The target is a cupin from Actinomycetes, or possibly one domain of it.

Target sequence: MIEDALSVTPVTPAGEVTVVAASFGELVEAHPGQPGRVASSRVLKADGVRLVHLAFDDGQQLTEHTAPVPILLQCVTGRFTIEVAERRIELAPGGIVHLTRRLPHAVTAHGESRLLITLLDSADWD

Starting minibinder sequence: GRVFSSRDEARRAARRDFRRIRRRARRRGRRRNVEFEVVYRNKDGEVTVFRLNLDDIDEDDFFDIMEDMFDLFISEDASDFELELVLLN

Co-folded model of the target and the binder:
């Protein structure tokens, strides 16, 4: 069981270990969705990395945008369509896609769905 | 206004609003469990929220979280979006 269900976690100090969640089930339980809204929680911020959990209702989207750093998009529960680079990529639970920095993308949830985004802060990637 | 033409404009407004929430809480004698949301609405009407508690963050933490929101949801050259801080309790 995750001890605290924080919407924003403190920055992890160097030399320390943070358990973000012992399982995806615990992660999902700790961060409930909000009807009609994409609910966001930063579940880790540490040197070079941020993790954010997103809870979507059926049909909710993040319409086309860019992130300034490379990211991983990972389906925790439900199903997502990722539109990127003229492709439509379907993610089922456990599916992972990597996007390079500033690559335009859109995300659509099919059913109540949970997405984990990892932001990779530490490198000059193009 | 509620509609911003740039991330910089939104940053300035968010700083003012965060300070206002903090001042209001202190004026009312509240030091614990002051909850608010940062609410982002894009040009297509989609709403994303971060729920925050003043127990957990100072002003520097708040700006750090704002940058997380920008990096996740709002392109560097975005315009015509709404961003608002909403006190919950």
């Amino acid at each position: 069981m995750i001890e605290d269900a924080l919407s924003v976690t403190p920055v992890t100090p160097a030399g320390e270990v943070t358990v973000v969640a012992a399982s995806f089930g615990e992660l999902v339980e700790a961060h409930p969705g909000q009807p009609g809204r994409v609910a966001s929680s930063r579940v880790l911020k540490a040197d070079g990395v941020r993790l954010v959990h997103l809870a979507f209702d059926d049909g909710q989207q993040l319409t086309e945008h860019t992130a300034p750093v490379p990211i991983l998009l990972q389906c925790v529960t439900g199903r997502f369509t990722i539109e990127v680079a003229e492709r439509r990529i379907e993610l089922a639970p456990g599916g992972i896609v990597h996007l390079t920095r500033r690559l335009p993308h859109a995300v659509t949830a099919h059913g109540e769905s949970r997405l984990l985004i990892t932001l990779l802060d530490s490198a000059d990637w193009d | 206004g509620r509609v911003f033409s740039s991330r910089d404009e939104a940053r300035r407004a968010a700083r003012r609003d965060f300070r206002r929430i903090r001042r209001r809480a202190r004026r009312r004698g509240r030091r614990r469990n002051v909850e608010f949301e940062v609410v982002y609405r894009n040009k297509d009407g989609e709403v994303t929220v971060f729920r925050l508690n003043l127990d957990d963050i100072d002003e520097d933490d708040f700006f750090d979280i704002m940058e997380d929101m920008f990096d996740l949801f709002i392109s560097e050259d975005a315009s015509d979006f709404e961003l608002e801080l909403v006190l919950l309790n």

All structures and changes in binding described here are computational predictions, not experimental observations.

The first step, D71K, leaves predicted binding essentially unchanged. In the binder's second helix, D71 forms a salt bridge with target R50 and rests against target P68. The lysine still meets P68 but turns to target L119 and D121, while binder D64 takes up pairing with R50. This exchange of partners may explain why reversing the charge is tolerated. The starting design is retained.

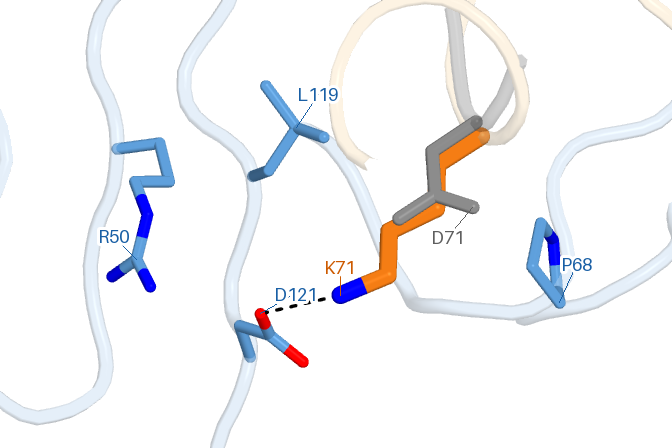
D71K near target R50, P68, L119 and D121, with the old side chain gray, the new one orange and target residues blue. Each close-up shows one of several predicted models, with close polar atoms joined by dashes; the discussion ignores those that don't recur across predictions.

With V49A, predicted binding is weaker. Position 49 lies in the binder's second strand, whose backbone hydrogen-bonds to target V38 and S40. Alanine preserves this pairing but loses the valine's packing against target R37 and A39, which suggests that the side chain contributes as well. The valine stays.

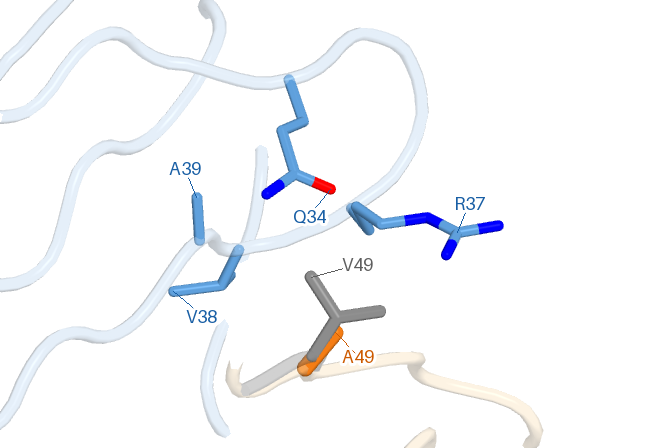
V49A with target Q34, R37, V38 and A39.

L72D underperforms by a wide margin in silico. L72, in the second helix, sits against the hydrophobic V52, I117 and L119 of the target, and its backbone hydrogen-bonds to target H65. The variant cannot be placed reliably, probably because a carboxylate is costly to bury among nonpolar side chains. It is discarded.

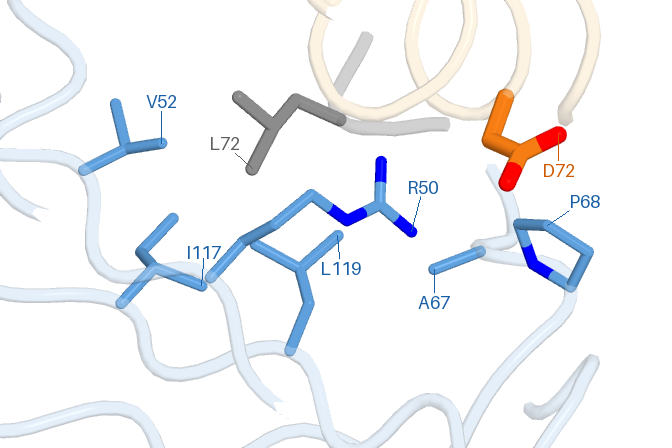
L72D, superimposed on the earlier design's pose, with target V52, I117 and L119.

Combining F50S with D68K gives a much poorer predicted binder. In the original, strand residue F50 lies against target S40, and helix residue D68 forms salt bridges with target R42 and R50. No dependable arrangement emerges for the variant. A lysine facing these arginines could be repelled, but this step cannot separate that effect from the loss of the aromatic ring. Neither change is kept.

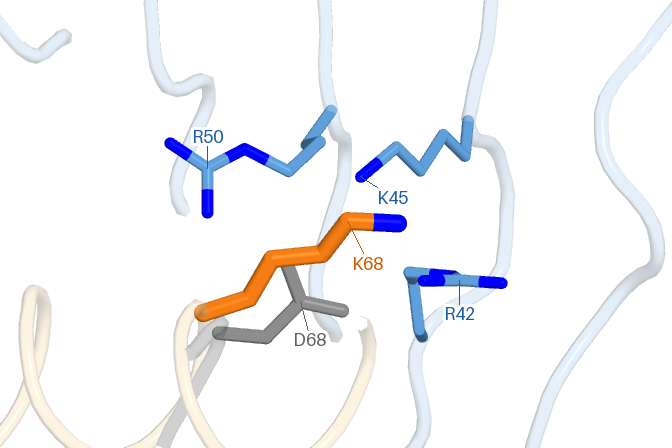
D68K, overlaid on the earlier design's pose, beside target R42, K45 and R50.

E35Q, V47E and F50S together are predicted to strengthen binding. Position 35, in the first strand, has no persistent target contact before or after. In the second strand, E47 keeps the valine's backbone pairing with target V38 and adds a salt bridge to target R37, while S50 replaces packing against target S40 with a hydrogen bond to its backbone. Binder D44 loses contact with target T63. The gain cannot be assigned to one change, but the tolerance of F50S points to D68K as the likelier problem in the preceding step. This variant becomes the best design so far.

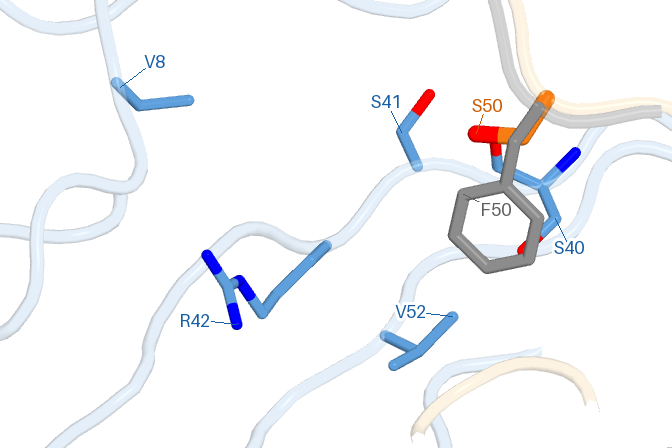
F50S with target V8, S40, S41, R42 and V52.

Predicted binding holds steady under E47S, V49Q and I74L. S47 trades the salt bridge with target R37 for simple packing, and Q49 retains contact with R37 while exchanging target A39 for Q34. Loop position 74 only grazes target T66 with either side chain. Binder E37 also loses its salt bridge to R37, but the strand's backbone pairing survives and may help to absorb these losses. The changes are not adopted.

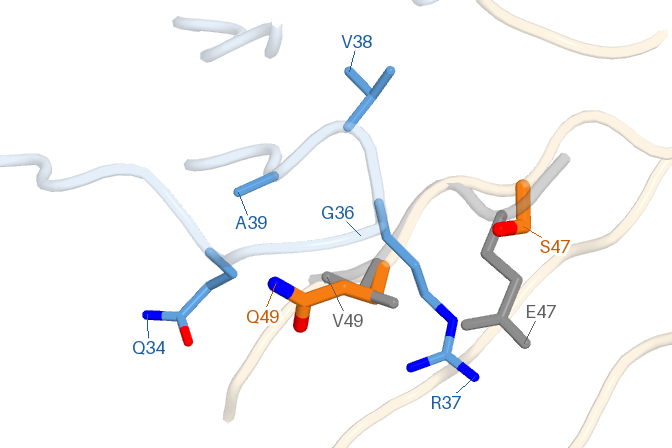
V49Q and E47S alongside target Q34, R37, V38 and A39.

E37R is predicted to destabilize the complex severely. The glutamate in the binder's first strand pairs with target R37, so the change sets one arginine against another, and no convincing binding mode is found. Since the preceding step loses this salt bridge without a net penalty, repulsion is a more plausible cause than the missing bridge alone. The glutamate is retained.

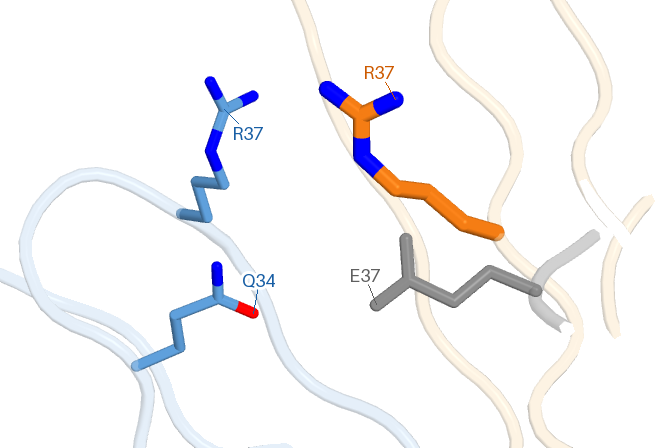
Binder change E37R near target Q34 and R37.

E47Q performs much like the best design so far in silico. The amide rests against target R37 without forming a salt bridge, and the backbone bond to target V38 remains. The charge at position 47 therefore appears dispensable, consistent with the earlier serine, although E47 is carried forward.

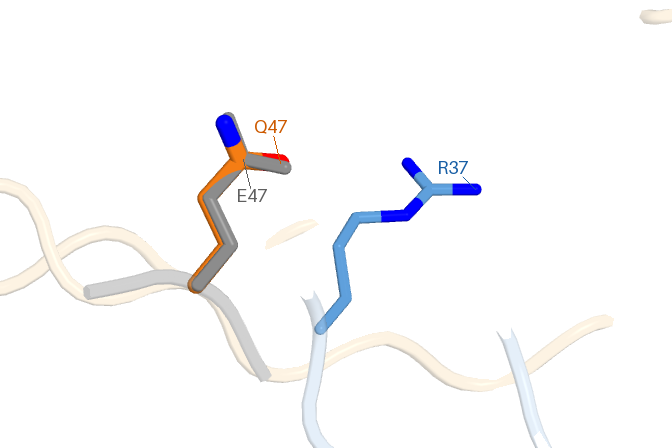
E47Q next to target R37.

The pair E46D and R51L makes no appreciable difference to predicted binding. Both lie in the second strand, where the original residues hardly engage the target. D46 hydrogen-bonds to the side chain and backbone of target T63, and L51 meets target L6. Binder F73, however, loses its packing against target S40 and L54, and binder S50 loses its hydrogen bond, so gains and losses may cancel. The pair is set aside.

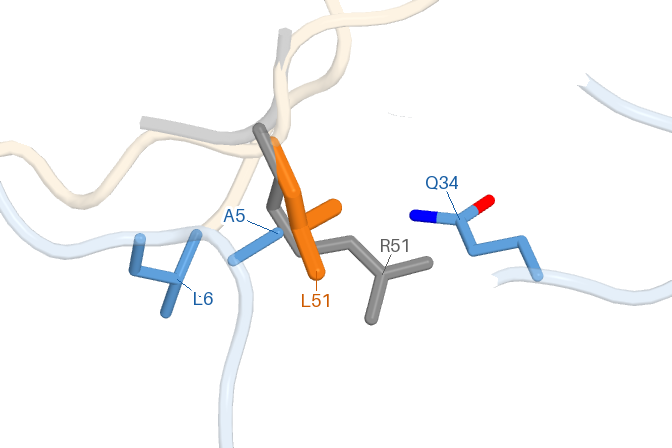
R51L with target A5, L6 and Q34.

V49I is likewise neutral in silico. Isoleucine, another β-branched hydrophobic residue, preserves the backbone pairing and the packing against target R37 and A39, and extends to target Q34. Valine seems already to supply the useful contact, and it remains in place.

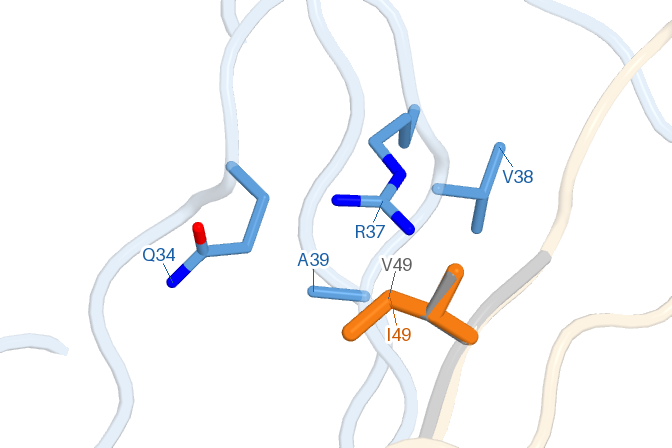
V49I against target Q34, R37, V38 and A39.

Predicted binding is far weaker with D68N. Asparagine is close to aspartate in shape but uncharged, and the salt bridges to target R42 and R50 disappear. The binder adopts a different pose, with N68 against target L62, suggesting that the original interactions help to hold the helix in position. The change is rejected.

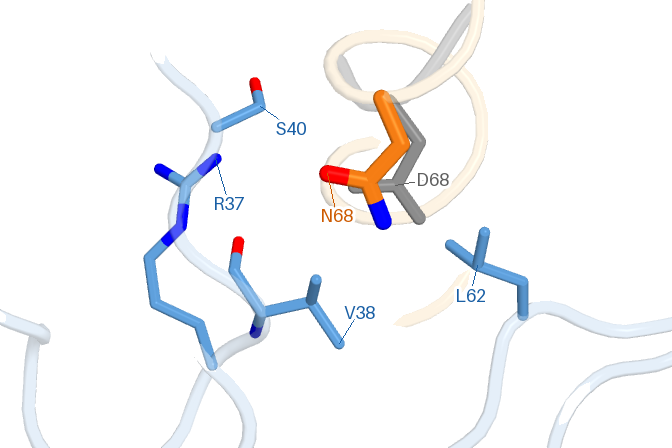
D68N, with the old binder superimposed on the new pose, near target R37, V38, S40 and L62.

A variant carrying D68G, D71E and E76L underperforms greatly in silico, and its placement on the target is uncertain. Glycine removes the side chain that pairs with target R42 and R50 and may loosen the helix. E71 lengthens another partner of R50, while L76 removes the loop carboxylate that pairs with target R102. The loss of D68 is a reasonable suspect, but the effects are not separable, and none of the changes is kept.

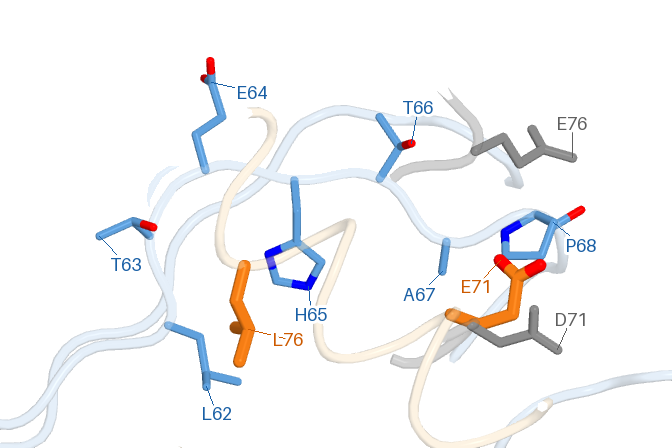
D71E and E76L, placed on the earlier design's pose, beside target residues L62 to P68.

E46K with D68S yields a comparable predicted binder. K46 lies against target Q61 and T63, which the glutamate only brushes. S68 gives up the salt bridges but still contacts target R42 and hydrogen-bonds to target R50. A negative charge at position 68 is thus not an absolute requirement. The hydroxyl may partly substitute for it, or K46 may compensate, but the contacts do not fully explain why this pair is tolerated when asparagine is not. The best design so far is unchanged.

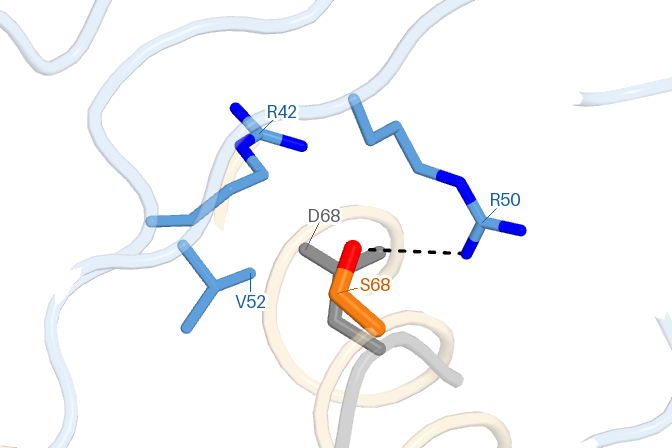
D68S with target R42, R50 and V52.

T48V outperforms the best design so far in silico and is carried forward. Both side chains pack against target V38 from the second strand, and replacing a hydroxyl with a methyl plausibly suits this nonpolar neighbor. Binder D44 and E46 gain hydrogen bonds to target T63, and E46 reaches target L62. The gain comes despite the loss of binder E47's backbone bond to V38 and of the contacts that binder S50 and F73 make with target S40.

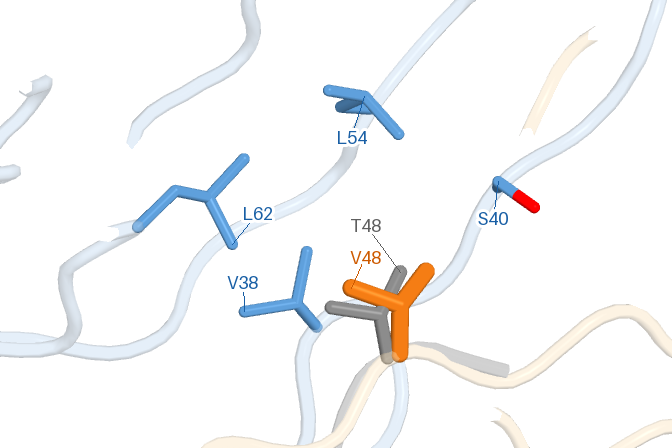
T48V near target V38, S40, L54 and L62.

E37Q, V39I and E67Y jointly are predicted to weaken binding sharply. Q37 removes a charged partner of target R37. The other positions are peripheral, with strand residue V39 just reaching target R37 and helix residue E67 just reaching target R50. The variant has no reliable pose from which to identify the cause, though reduced negative charge opposite these arginines may contribute. It is dropped.

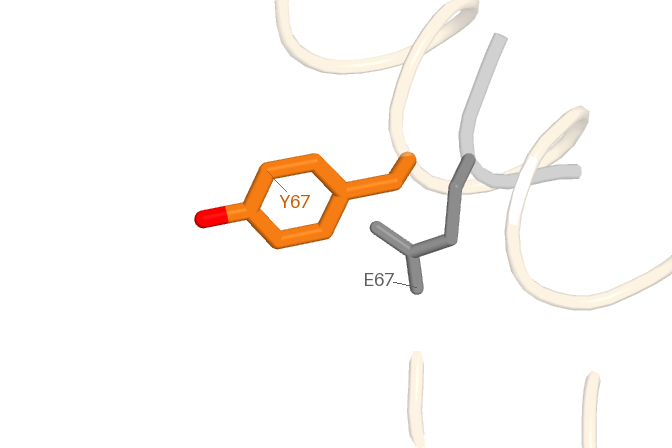
E67Y, with no target residue near enough to be drawn.

E46D combined with R51N gives a better predicted binder. D46 keeps the glutamate's hydrogen bonds to target T63 and its packing against target L62 and T63, while releasing target Q61. N51 hydrogen-bonds to target Q34, which the arginine only skims. Binder D56 also gains contact with target V8, and binder S75 adds a hydrogen bond to target T66. The earlier neutral result for E46D makes N51 a tempting explanation, but that step had a different partner change and lacked V48. Both changes enter the best design so far.

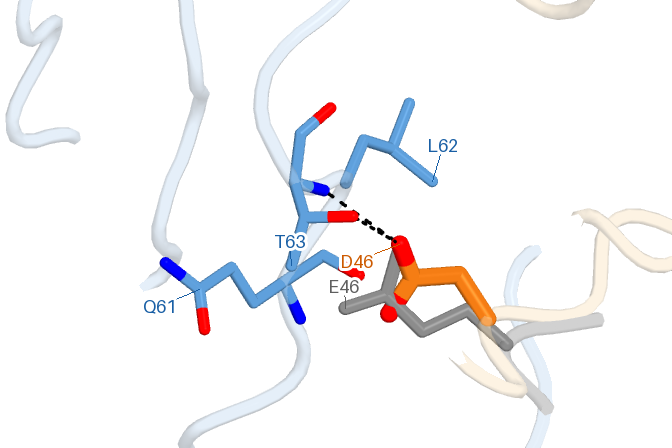
E46D with target Q61, L62 and T63.

V49T and E76M are together predicted to destabilize the complex. T49 gains a hydrogen bond to target Q34 but no longer packs against target A39. M76 stays against target P68 but cannot form the salt bridge with target R102, and binder N42 loses its hydrogen bond to target T63. Either change could be responsible, and neither is retained.

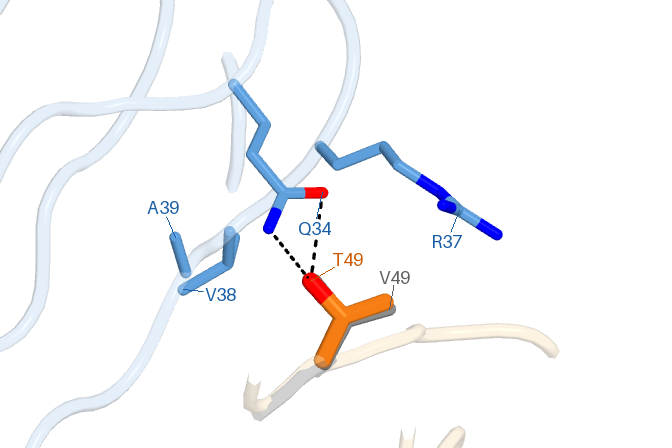
V49T beside target Q34, R37, V38 and A39.

The combination of V49H and I65F underperforms in silico. H49 keeps the backbone pairing and touches target R37 but loses target A39, and binder E47's salt bridge to R37 disappears. In the helix, F65 extends the isoleucine's contact with target R42 to target S40, S41 and V52. This broader packing brings no net benefit, perhaps because the bulkier rings fit less well, although their effects are not isolated. The variant is set aside.

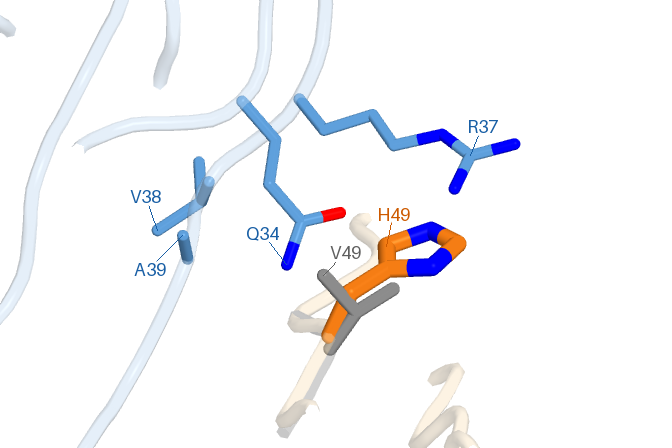
V49H with target Q34, R37, V38 and A39.

The best design overall carries E35Q, E46D, V47E, T48V, F50S and R51N. Its complex is modelled with confidence, and its predicted binding is much stronger than that of the starting design.

Final sequence: GRVFSSRDEARRAARRDFRRIRRRARRRGRRRNVQFEVVYRNKDGDEVVSNLNLDDIDEDDFFDIMEDMFDLFISEDASDFELELVLLN

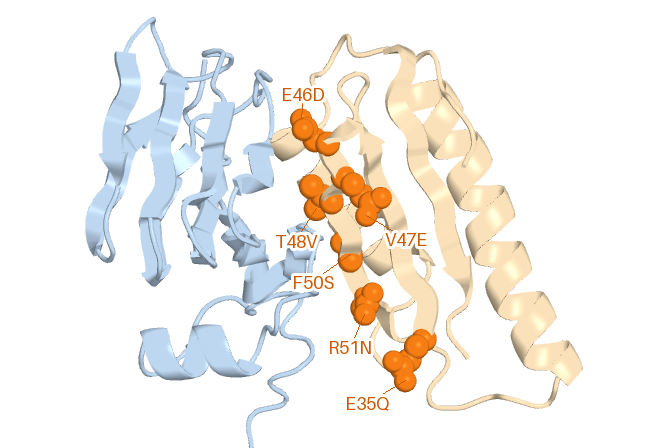
The final complex, with the target pale blue, the binder pale orange and side chains that differ from the start shown as orange spheres.

For this target, the predictions favor a binder strand paired with the backbone of target V38 and S40. Valine is preferred to threonine at binder position 48, and valine or isoleucine suits position 49, where alanine weakens predicted binding. Glutamine at 49 is tolerated in combination, whereas the combinations containing threonine or histidine fare worse. Short polar residues line the rest of this surface in the best design, with binder N42, D44 and D46 at target T63, binder S50 at target S40 and binder N51 at target Q34, although their individual contributions are unresolved.

On the helix, the predictions favor leucine at binder position 72, against target V52 and I117, and aspartate at 68, facing target R42 and R50, where serine with E46K is the only tolerated alternative tried. Glutamate is favored at binder position 37, opposite target R37, and more tentatively at 76, opposite target R102, while the charges at 47 and 71 are negotiable. The clearest features to avoid are aspartate at 72, arginine at 37 and asparagine at 68, and probably also lysine or glycine at 68.